# Changes to a nanobody modelled against a bacterial nucleotidyl transferase domain

The target was a bacterial protein containing a polymerase nucleotidyl transferase domain. The site was a largely helical surface, bordered by loops, that mixed nonpolar and charged side chains.

Target sequence: MSSETRRDEVLAILQQFKDRRGERYGITRIGLFGSVARGDSGPDSDIDVVYETDAPNLFRASHMRQELEEWMGCHVDVIRLRARMNPRLKARIQNEARYVT

Starting binder, a 123-residue nanobody: QVQLVETGGGLVQAGGSLRLSCAASGSTFRLLYMGWFRQAPGKEREFVATIFLLRDTAYYADSVKGRFTISRDNGKNMVYLQMHSLKPEDTAIYYCAAANYLARDWNARPDYWGQGTQVTVSS

Predicted starting complex, target first:
Amino acid sequence: MSSETRRDEVLAILQQFKDRRGERYGITRIGLFGSVARGDSGPDSDIDVVYETDAPNLFRASHMRQELEEWMGCHVDVIRLRARMNPRLKARIQNEARYVT
Amino acid sequence: QVQLVETGGGLVQAGGSLRLSCAASGSTFRLLYMGWFRQAPGKEREFVATIFLLRDTAYYADSVKGRFTISRDNGKNMVYLQMHSLKPEDTAIYYCAAANYLARDWNARPDYWGQGTQVTVSS
Repeated sequence: MSSETRRDEVLAILQQFKDRRGERYGITRIGLFGSVARGDSGPDSDIDVVYETDAPNLFRASHMRQELEEWMGCHVDVIRLRARMNPRLKARIQNEARYVT
Repeated sequence: QVQLVETGGGLVQAGGSLRLSCAASGSTFRLLYMGWFRQAPGKEREFVATIFLLRDTAYYADSVKGRFTISRDNGKNMVYLQMHSLKPEDTAIYYCAAANYLARDWNARPDYWGQGTQVTVSS
């Protein structure tokens, strides 16, 4: 499987997730970054997800990660984009992230 | 929870064609992939083709590219494997398979299997 094919499949799943769960989790934006977004992932690579929400909640965030892992069938790292965060991480997200609509 | 039923197997001469069908029933709304594996006598079950249901994107084993086409009907319930230019080495039991999760590669372990249908290609 090509790395671009894997990226496209993950983005399709994220789009369906936002469509079906966006209101439940207050998602205003959600996207993919990291190795899968760059197209240099292996079959066992973790999936790195970034999101924005109008209703941040630690219990909802934990539940959202668990549900994303169910849909992806693998470990998912979930980062909420914030004004105050590690600046190198924020810049990496800005350069790499591919958001669904 | 998902049942898969294959039809369309049989005996065909080398160079011939067959179309396999797979009907899915039950809780199918979470399926991400449907596809086909095969097992020849004395060999391990091997990947043949799969379709990613969210985009209708088809993927093939190298040994069948250009000869086999996977497709589906509207609504995720039927998947077809059109086989052309059949060779004796295509002789196998063909299994419909389905998965609820992202495939890591084309050898991923599907969640659901059909009972299989025999395809025999005579020389």

Residues were numbered sequentially along each chain, not by an antibody scheme. Initially, binder Leu32, Phe52, Leu54 and Leu102 surrounded target Ile13, while binder Tyr33 and Tyr59 hydrogen-bonded to target Glu9. Each trial altered the best binder so far, termed the baseline. All structures and outcomes were computed predictions, unverified by experiment.

## Trial 1: Phe52Trp and Arg55Phe

The binder was altered by Phe52Trp and Arg55Phe in CDR2, where the phenylalanine had covered target Glu9, Ala12 and Ile13 and the arginine had touched Ala12. Its predicted grip was thereby greatly loosened. No reliable pose emerged. The new rings may have crowded the helix, although neither was tested alone.

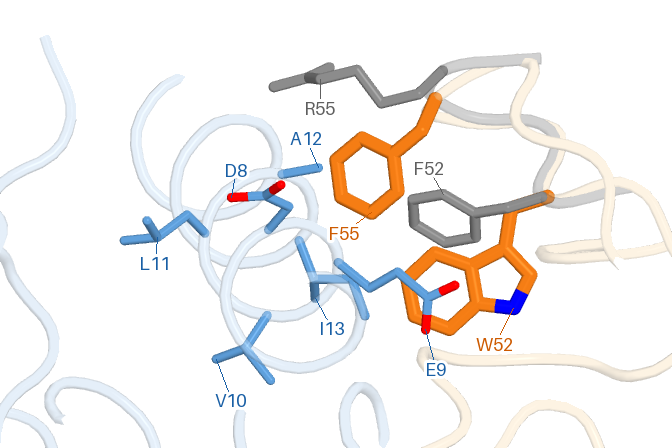
Phe52Trp and Arg55Phe, overlaid on the baseline pose, with old side chains gray, new ones orange and target residues, including Glu9, Ala12 and Ile13, blue. Throughout, dashed lines are the polar contacts of just the one model drawn; the description keeps to bonds found in a majority of the models.

## Trial 2: Leu54Phe and Leu102Met

Leu54 in CDR2 had rested against target Ala12, Ile13 and Gln16, and Leu102 in CDR3 against target Arg6, Glu9, Val10, Ile13 and Met72. Carrying Leu54Phe and Leu102Met, the binder formed a far weaker modelled interaction than the baseline. It could not be placed with confidence, perhaps because one or both replacements fitted poorly around target Ile13.

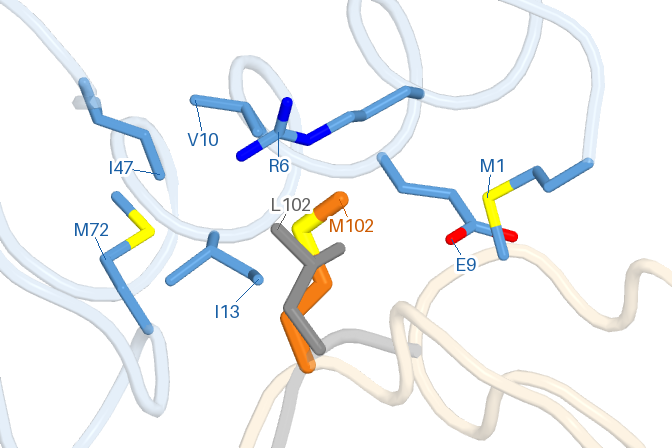
Leu102Met near target Arg6, Val10, Ile13 and Met72.

## Trial 3: Phe29Asp and Arg55Leu

Phe29 in CDR1 had only grazed target Arg20, while binder Arg55 lay against target Ala12. Together, Phe29Asp and Arg55Leu strengthened the predicted interaction, and both entered the baseline. The aspartate formed a salt bridge and a backbone hydrogen bond with target Arg20, and the leucine contacted target Asp8 as well as Ala12. Charge pairing, broader packing along the helix or both could have contributed.

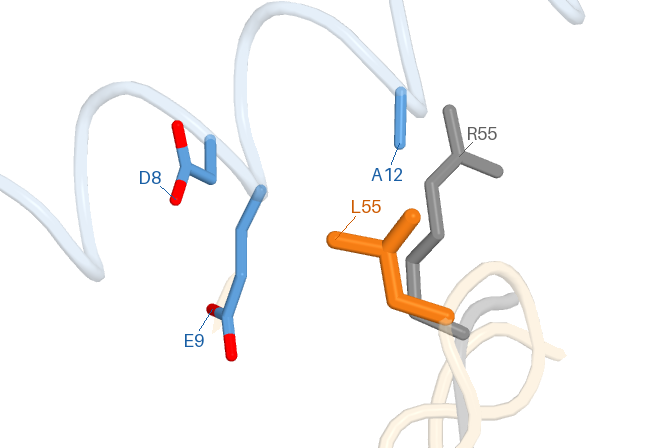
Arg55Leu beside target Asp8, Glu9 and Ala12.

## Trial 4: Leu54Pro

Leu54Pro replaced the CDR2 side chain spanning target Ala12, Ile13 and Gln16. Computed binding strength was far lower than for the baseline. No dependable pose was found. Proline is shorter than leucine and restricts the backbone, so it may have both removed packing and distorted the loop.

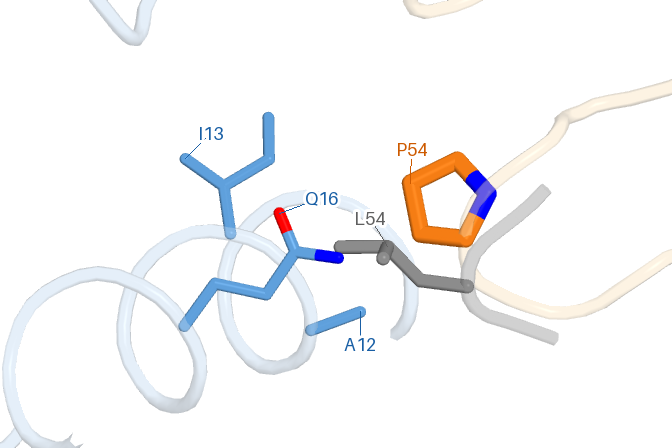
Leu54Pro with target Ala12, Ile13 and Gln16.

## Trial 5: Asp29Asn and Phe52Trp

Binder Asp29 had paired with target Arg20, and binder Phe52 had lain across target Glu9, Ala12 and Ile13. In silico, Asp29Asn with Phe52Trp sharply lowered the expected affinity. The binding mode became uncertain. Asparagine lacks the charge for a salt bridge and tryptophan needs more room than phenylalanine, so either could have been responsible.

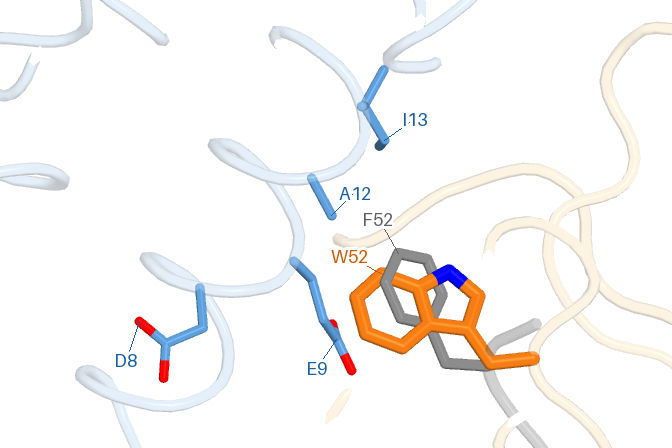
Phe52Trp near target Asp8, Glu9, Ala12 and Ile13.

## Trial 6: Trp106Pro

The binder received Trp106Pro, at a CDR3 position that had leaned on target Met1. Its modelled hold on the target was loosened. Proline made no persistent contact, and a salt bridge between binder Arg104 and target Asp44 also disappeared, suggesting that the change disturbed the neighbouring stretch of loop.

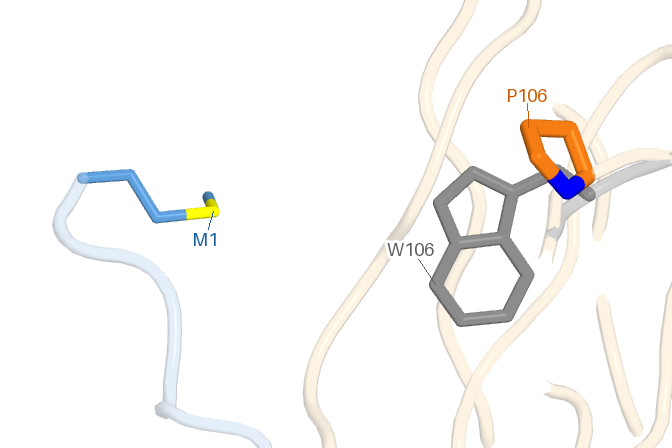
Trp106Pro with target Met1.

## Trial 7: Leu31Ile and Tyr101Arg

Leu31 in CDR1 had lacked a stable target contact, whereas Tyr101 in CDR3 had touched target Gly73. With Leu31Ile and Tyr101Arg, the binder was predicted to interact more strongly than the baseline, and both changes were kept. The isoleucine remained unengaged, the arginine still met target Gly73, and binder Leu102 lost its contact with target Glu9. These contacts did not explain the gain.

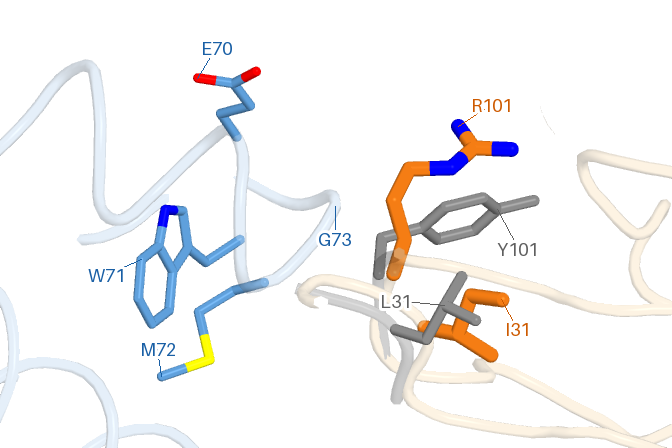
Tyr101Arg and Leu31Ile with target Glu70, Trp71, Met72 and Gly73.

## Trial 8: Leu102Arg

In this baseline, Leu102 of CDR3 sat among target Val10, Ile13 and Met72. The predicted effect of Leu102Arg was to strengthen the interaction, and it was carried forward. Arginine preserved that packing, hydrogen-bonded to the backbone of target Met72 and made a main-chain hydrogen bond with the backbone of target Trp71. Binder Tyr59 and Arg104 also gained contacts with target Met1 and Cys74, respectively. Arginine's aliphatic stem probably stood in for leucine while its polar tip added hydrogen bonding, apparently outweighing the nearby positive charge of target Arg6.

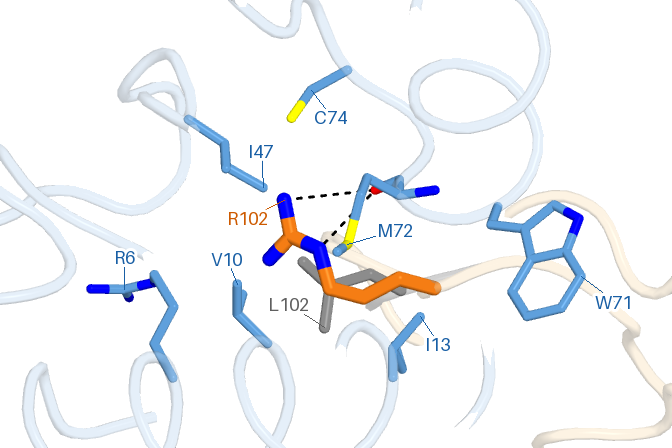
Leu102Arg among target Arg6, Val10, Ile13, Trp71 and Met72.

## Trial 9: Leu54Pro and Ala58Thr

Leu54Pro was combined with Ala58Thr in CDR2, where the leucine had engaged target Ala12, Ile13 and Gln16 and the alanine had no regular partner. Predicted binding strength fell below that of the baseline. Proline merely brushed target Ala12 and Gln16 and missed Ile13, while threonine added no lasting contact. Reduced packing on the helix was a plausible cause.

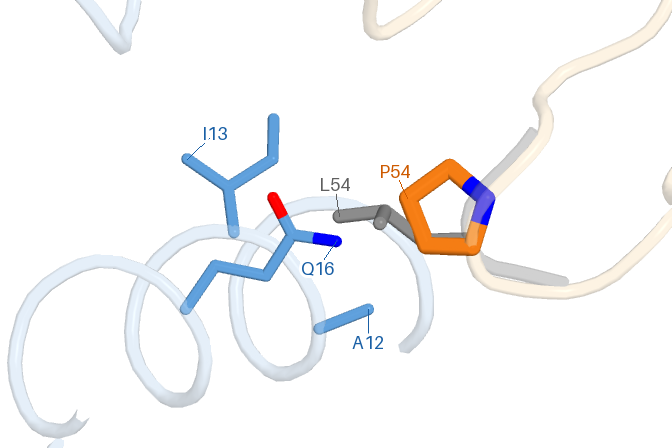
Leu54Pro beside target Ala12, Ile13 and Gln16.

## Trial 10: Ala103Pro and Asp105Ser

Neither Ala103 nor Asp105 in CDR3 consistently touched the target in this baseline. Ala103Pro with Asp105Ser was computed to lower affinity greatly. The new residues were likewise unengaged, but binder Arg102 lost its packing against target Val10 and its hydrogen bond to the Met72 backbone. One or both changes may have reshaped the loop that positioned this arginine.

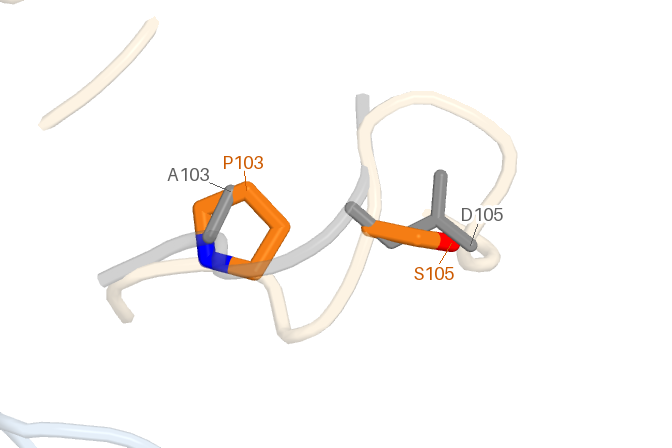
Ala103Pro and Asp105Ser, with no target residue near enough to be drawn.

## Trial 11: Asp56Gly and Ala58Thr

The binder was modified by Asp56Gly and Ala58Thr, at CDR2 positions without stable target contacts. Its predicted grip slackened greatly. Neither new residue engaged the target, but the pose shifted. Binder Asp29 lost its salt bridge to target Arg20, and binder Arg30 and Leu32 lost their packing against target Trp71 and Ile13, respectively. Glycine's flexibility may have unsettled the binder's seating, although the threonine could also have contributed.

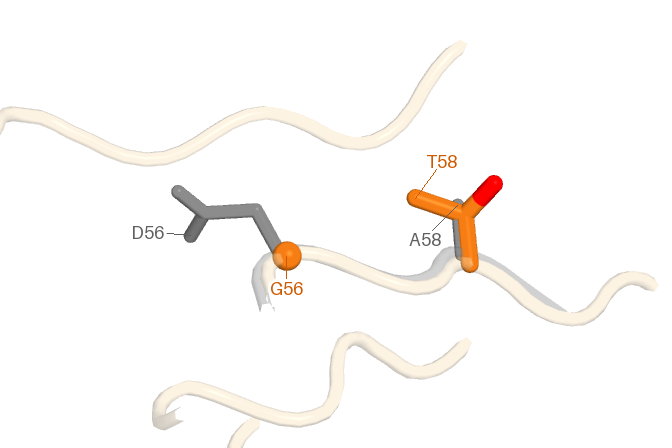
Ala58Thr and Asp56Gly, with the baseline binder overlaid on the new pose and no target residue close enough to show.

## Trial 12: Asp29Asn and Phe52Met

Binder Asp29 had formed a salt bridge with target Arg20, and binder Phe52 had covered target Glu9, Ala12 and Ile13. Bearing Asp29Asn and Phe52Met, the binder had a much weaker computed interaction than the baseline. The model gave no trustworthy placement. Loss of the negative charge, exchange of a flat ring for a flexible chain, or both may have been the cause.

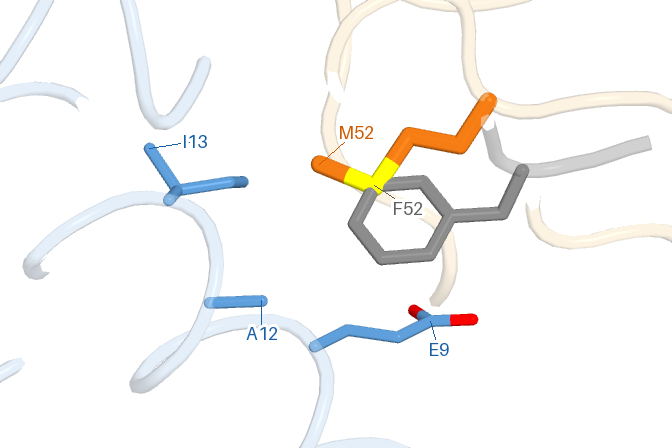
Phe52Met with target Glu9, Ala12 and Ile13.

## Trial 13: Ala108Asp

Ala108 in CDR3 had made no sustained contact with the target. Ala108Asp left the predicted interaction about the same and was not adopted. The aspartate found no partner either, which may explain why its charge was tolerated. Binder Arg104 lost its contact with target Cys74 at little apparent cost.

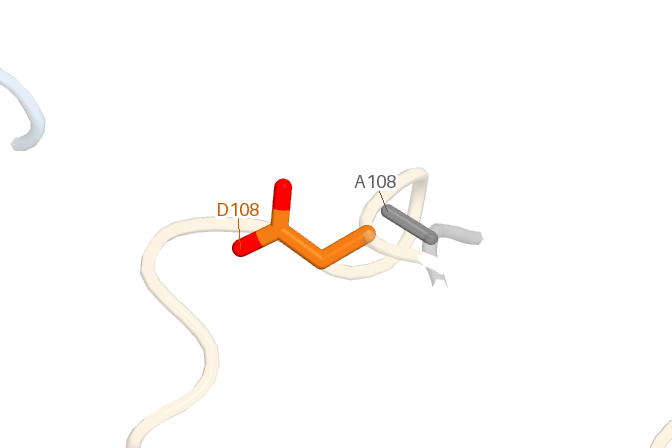
Ala108Asp, with no target residue within drawing range.

## Trial 14: Leu54Pro

Leu54Pro was made alone in the current baseline, where the leucine still met target Ala12, Ile13 and Gln16. Modelled binding strength for the variant was lower. As in trial 9, proline only skimmed target Ala12 and Gln16. The loss therefore did not require Ala58Thr, supporting the inference that this position needed leucine's reach or backbone freedom.

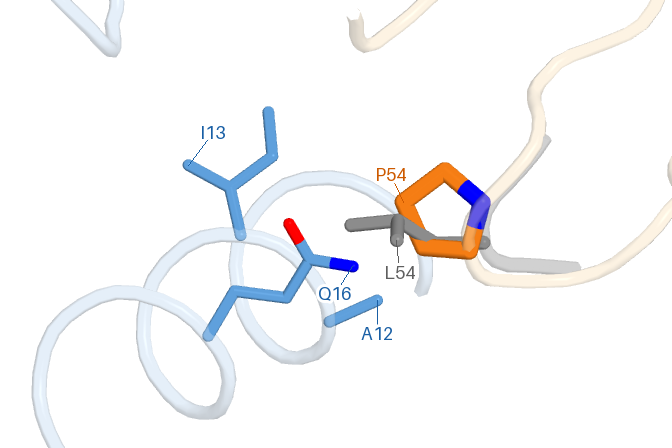
Leu54Pro near target Ala12, Ile13 and Gln16.

## Trial 15: Arg30Leu

Arg30 in CDR1 had lain against target Trp71, close to the like charge of target Arg21. In silico, Arg30Leu lowered the expected affinity by a large margin. Leucine retained contact with target Trp71, also touched Arg20 and removed the potential repulsion, so the contacts did not account for the loss.

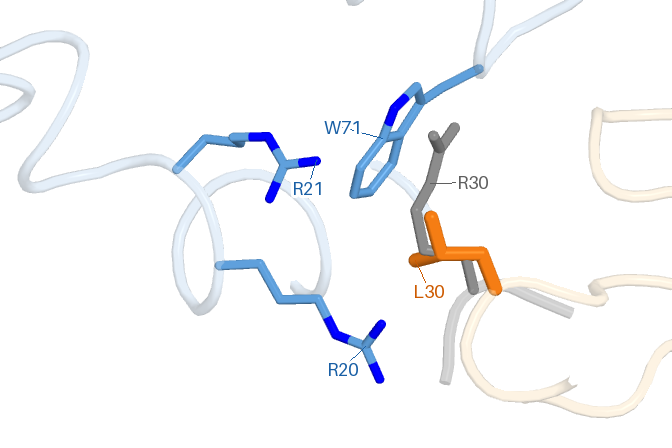
Arg30Leu with target Arg20, Arg21 and Trp71.

## Trial 16: Phe52Val and Tyr59Ile

CDR2 was altered by Phe52Val and Tyr59Ile. The phenylalanine had contacted target Glu9, Ala12 and Ile13, while the tyrosine had touched target Met1 and Thr5 and hydrogen-bonded to Glu9. The binder's computed hold was greatly weakened, and no convincing pose remained. The smaller, branched side chains probably could not cover the same surface, and isoleucine has no hydroxyl to offer the glutamate.

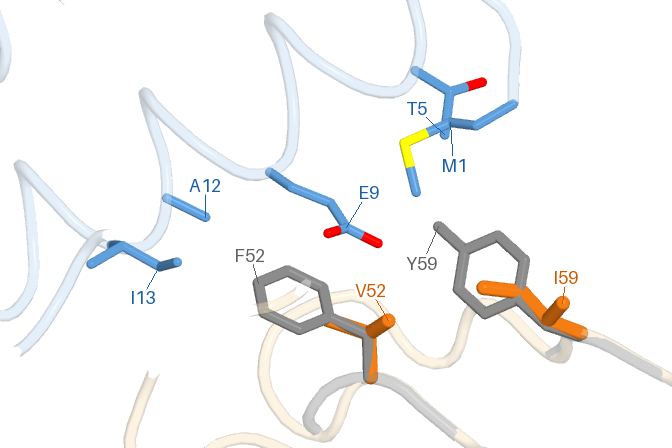
Tyr59Ile and Phe52Val, overlaid on the baseline pose, with target Met1, Thr5, Glu9, Ala12 and Ile13.

## Trial 17: Leu54Pro and Asp111His

Binder Leu54 had rested on target Ala12, Ile13 and Gln16, whereas Asp111 in CDR3 had no consistent target partner. Carrying Leu54Pro and Asp111His, the binder formed a weaker predicted interaction than the baseline. Proline again scarcely reached the helix and histidine stayed unengaged, although binder Arg101 regained a lapsed contact with target Gly73. The resemblance to trial 14 pointed to the proline as the likely cause.

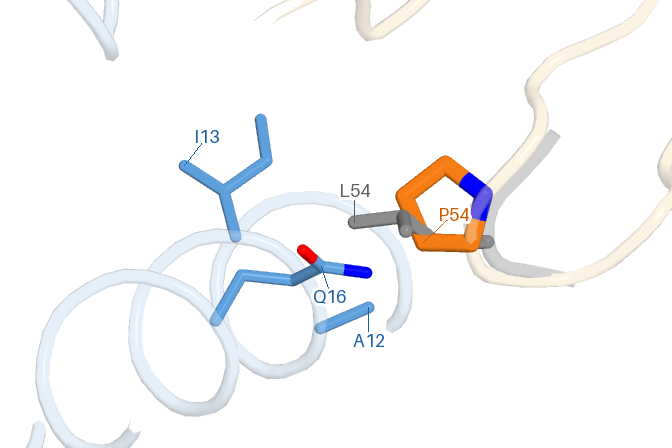
Leu54Pro alongside target Ala12, Ile13 and Gln16.

## Trial 18: Tyr33Phe and Leu55Phe

Tyr33 in CDR1 had both pressed against and hydrogen-bonded to target Glu9, and Leu55 in CDR2 had touched target Asp8 and Ala12. The combined effect of Tyr33Phe and Leu55Phe was a severe weakening of the predicted interaction. The binder could not be positioned reliably. Removal of the hydroxyl, added bulk against the helix or both may have been responsible.

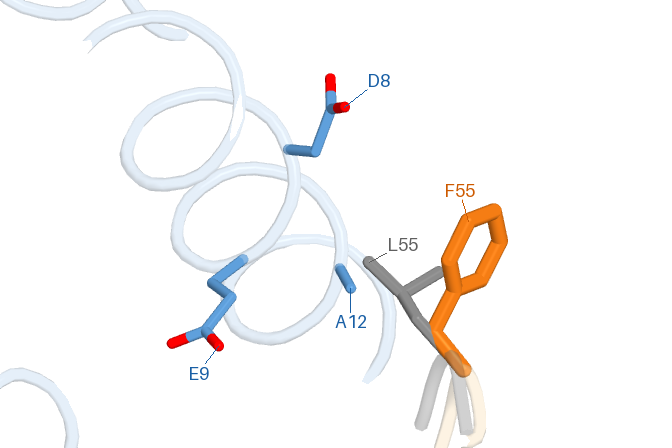
Leu55Phe, overlaid on the baseline pose, with target Asp8, Glu9 and Ala12.

## The final design and what the predictions favored

The best design came from trial 8 and carried Phe29Asp, Leu31Ile, Arg55Leu, Tyr101Arg and Leu102Arg. It was predicted to bind far better than the starting binder, with a confidently modelled interface.

Final sequence: QVQLVETGGGLVQAGGSLRLSCAASGSTDRILYMGWFRQAPGKEREFVATIFLLLDTAYYADSVKGRFTISRDNGKNMVYLQMHSLKPEDTAIYYCAAANRRARDWNARPDYWGQGTQVTVSS

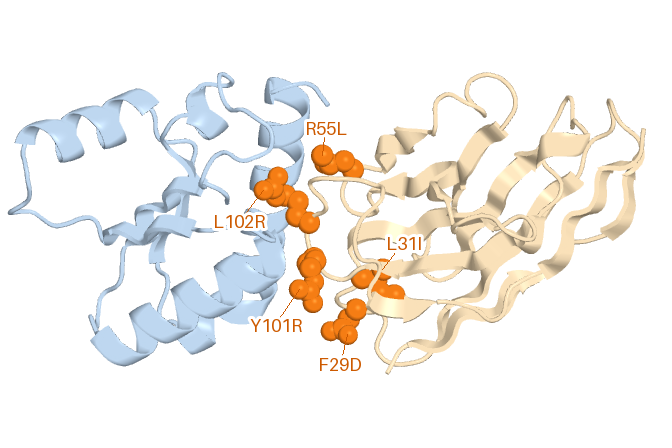
The final complex, with the target pale blue, the binder pale orange and side chains differing from the start as orange spheres.

The predictions favored closely fitted nonpolar side chains over target Ala12 and Ile13, supplied by binder Leu32, Phe52, Leu54 and Leu55. Around this patch, they favored hydroxyl-bearing rings at binder positions 33 and 59 to meet target Glu9, and an acid at binder position 29 opposite target Arg20. Of these positions, only 54 was changed alone, so the other preferences were less certain. Single changes supported arginine over leucine at binder position 102, where it combined packing with hydrogen bonding to the target backbone, and at position 30, beside target Trp71. They also supported keeping binder Trp106 against target Met1.

The predictions argued against proline at binder positions 54 and 106, and against combinations that replaced Phe52, put phenylalanine at 54 or 55, neutralized Asp29 or removed the hydroxyl of Tyr33 or Tyr59. They also disfavored Ala103Pro with Asp105Ser, and Asp56Gly with Ala58Thr, suggesting that loop residues without target contacts of their own helped to hold the contacting side chains in place.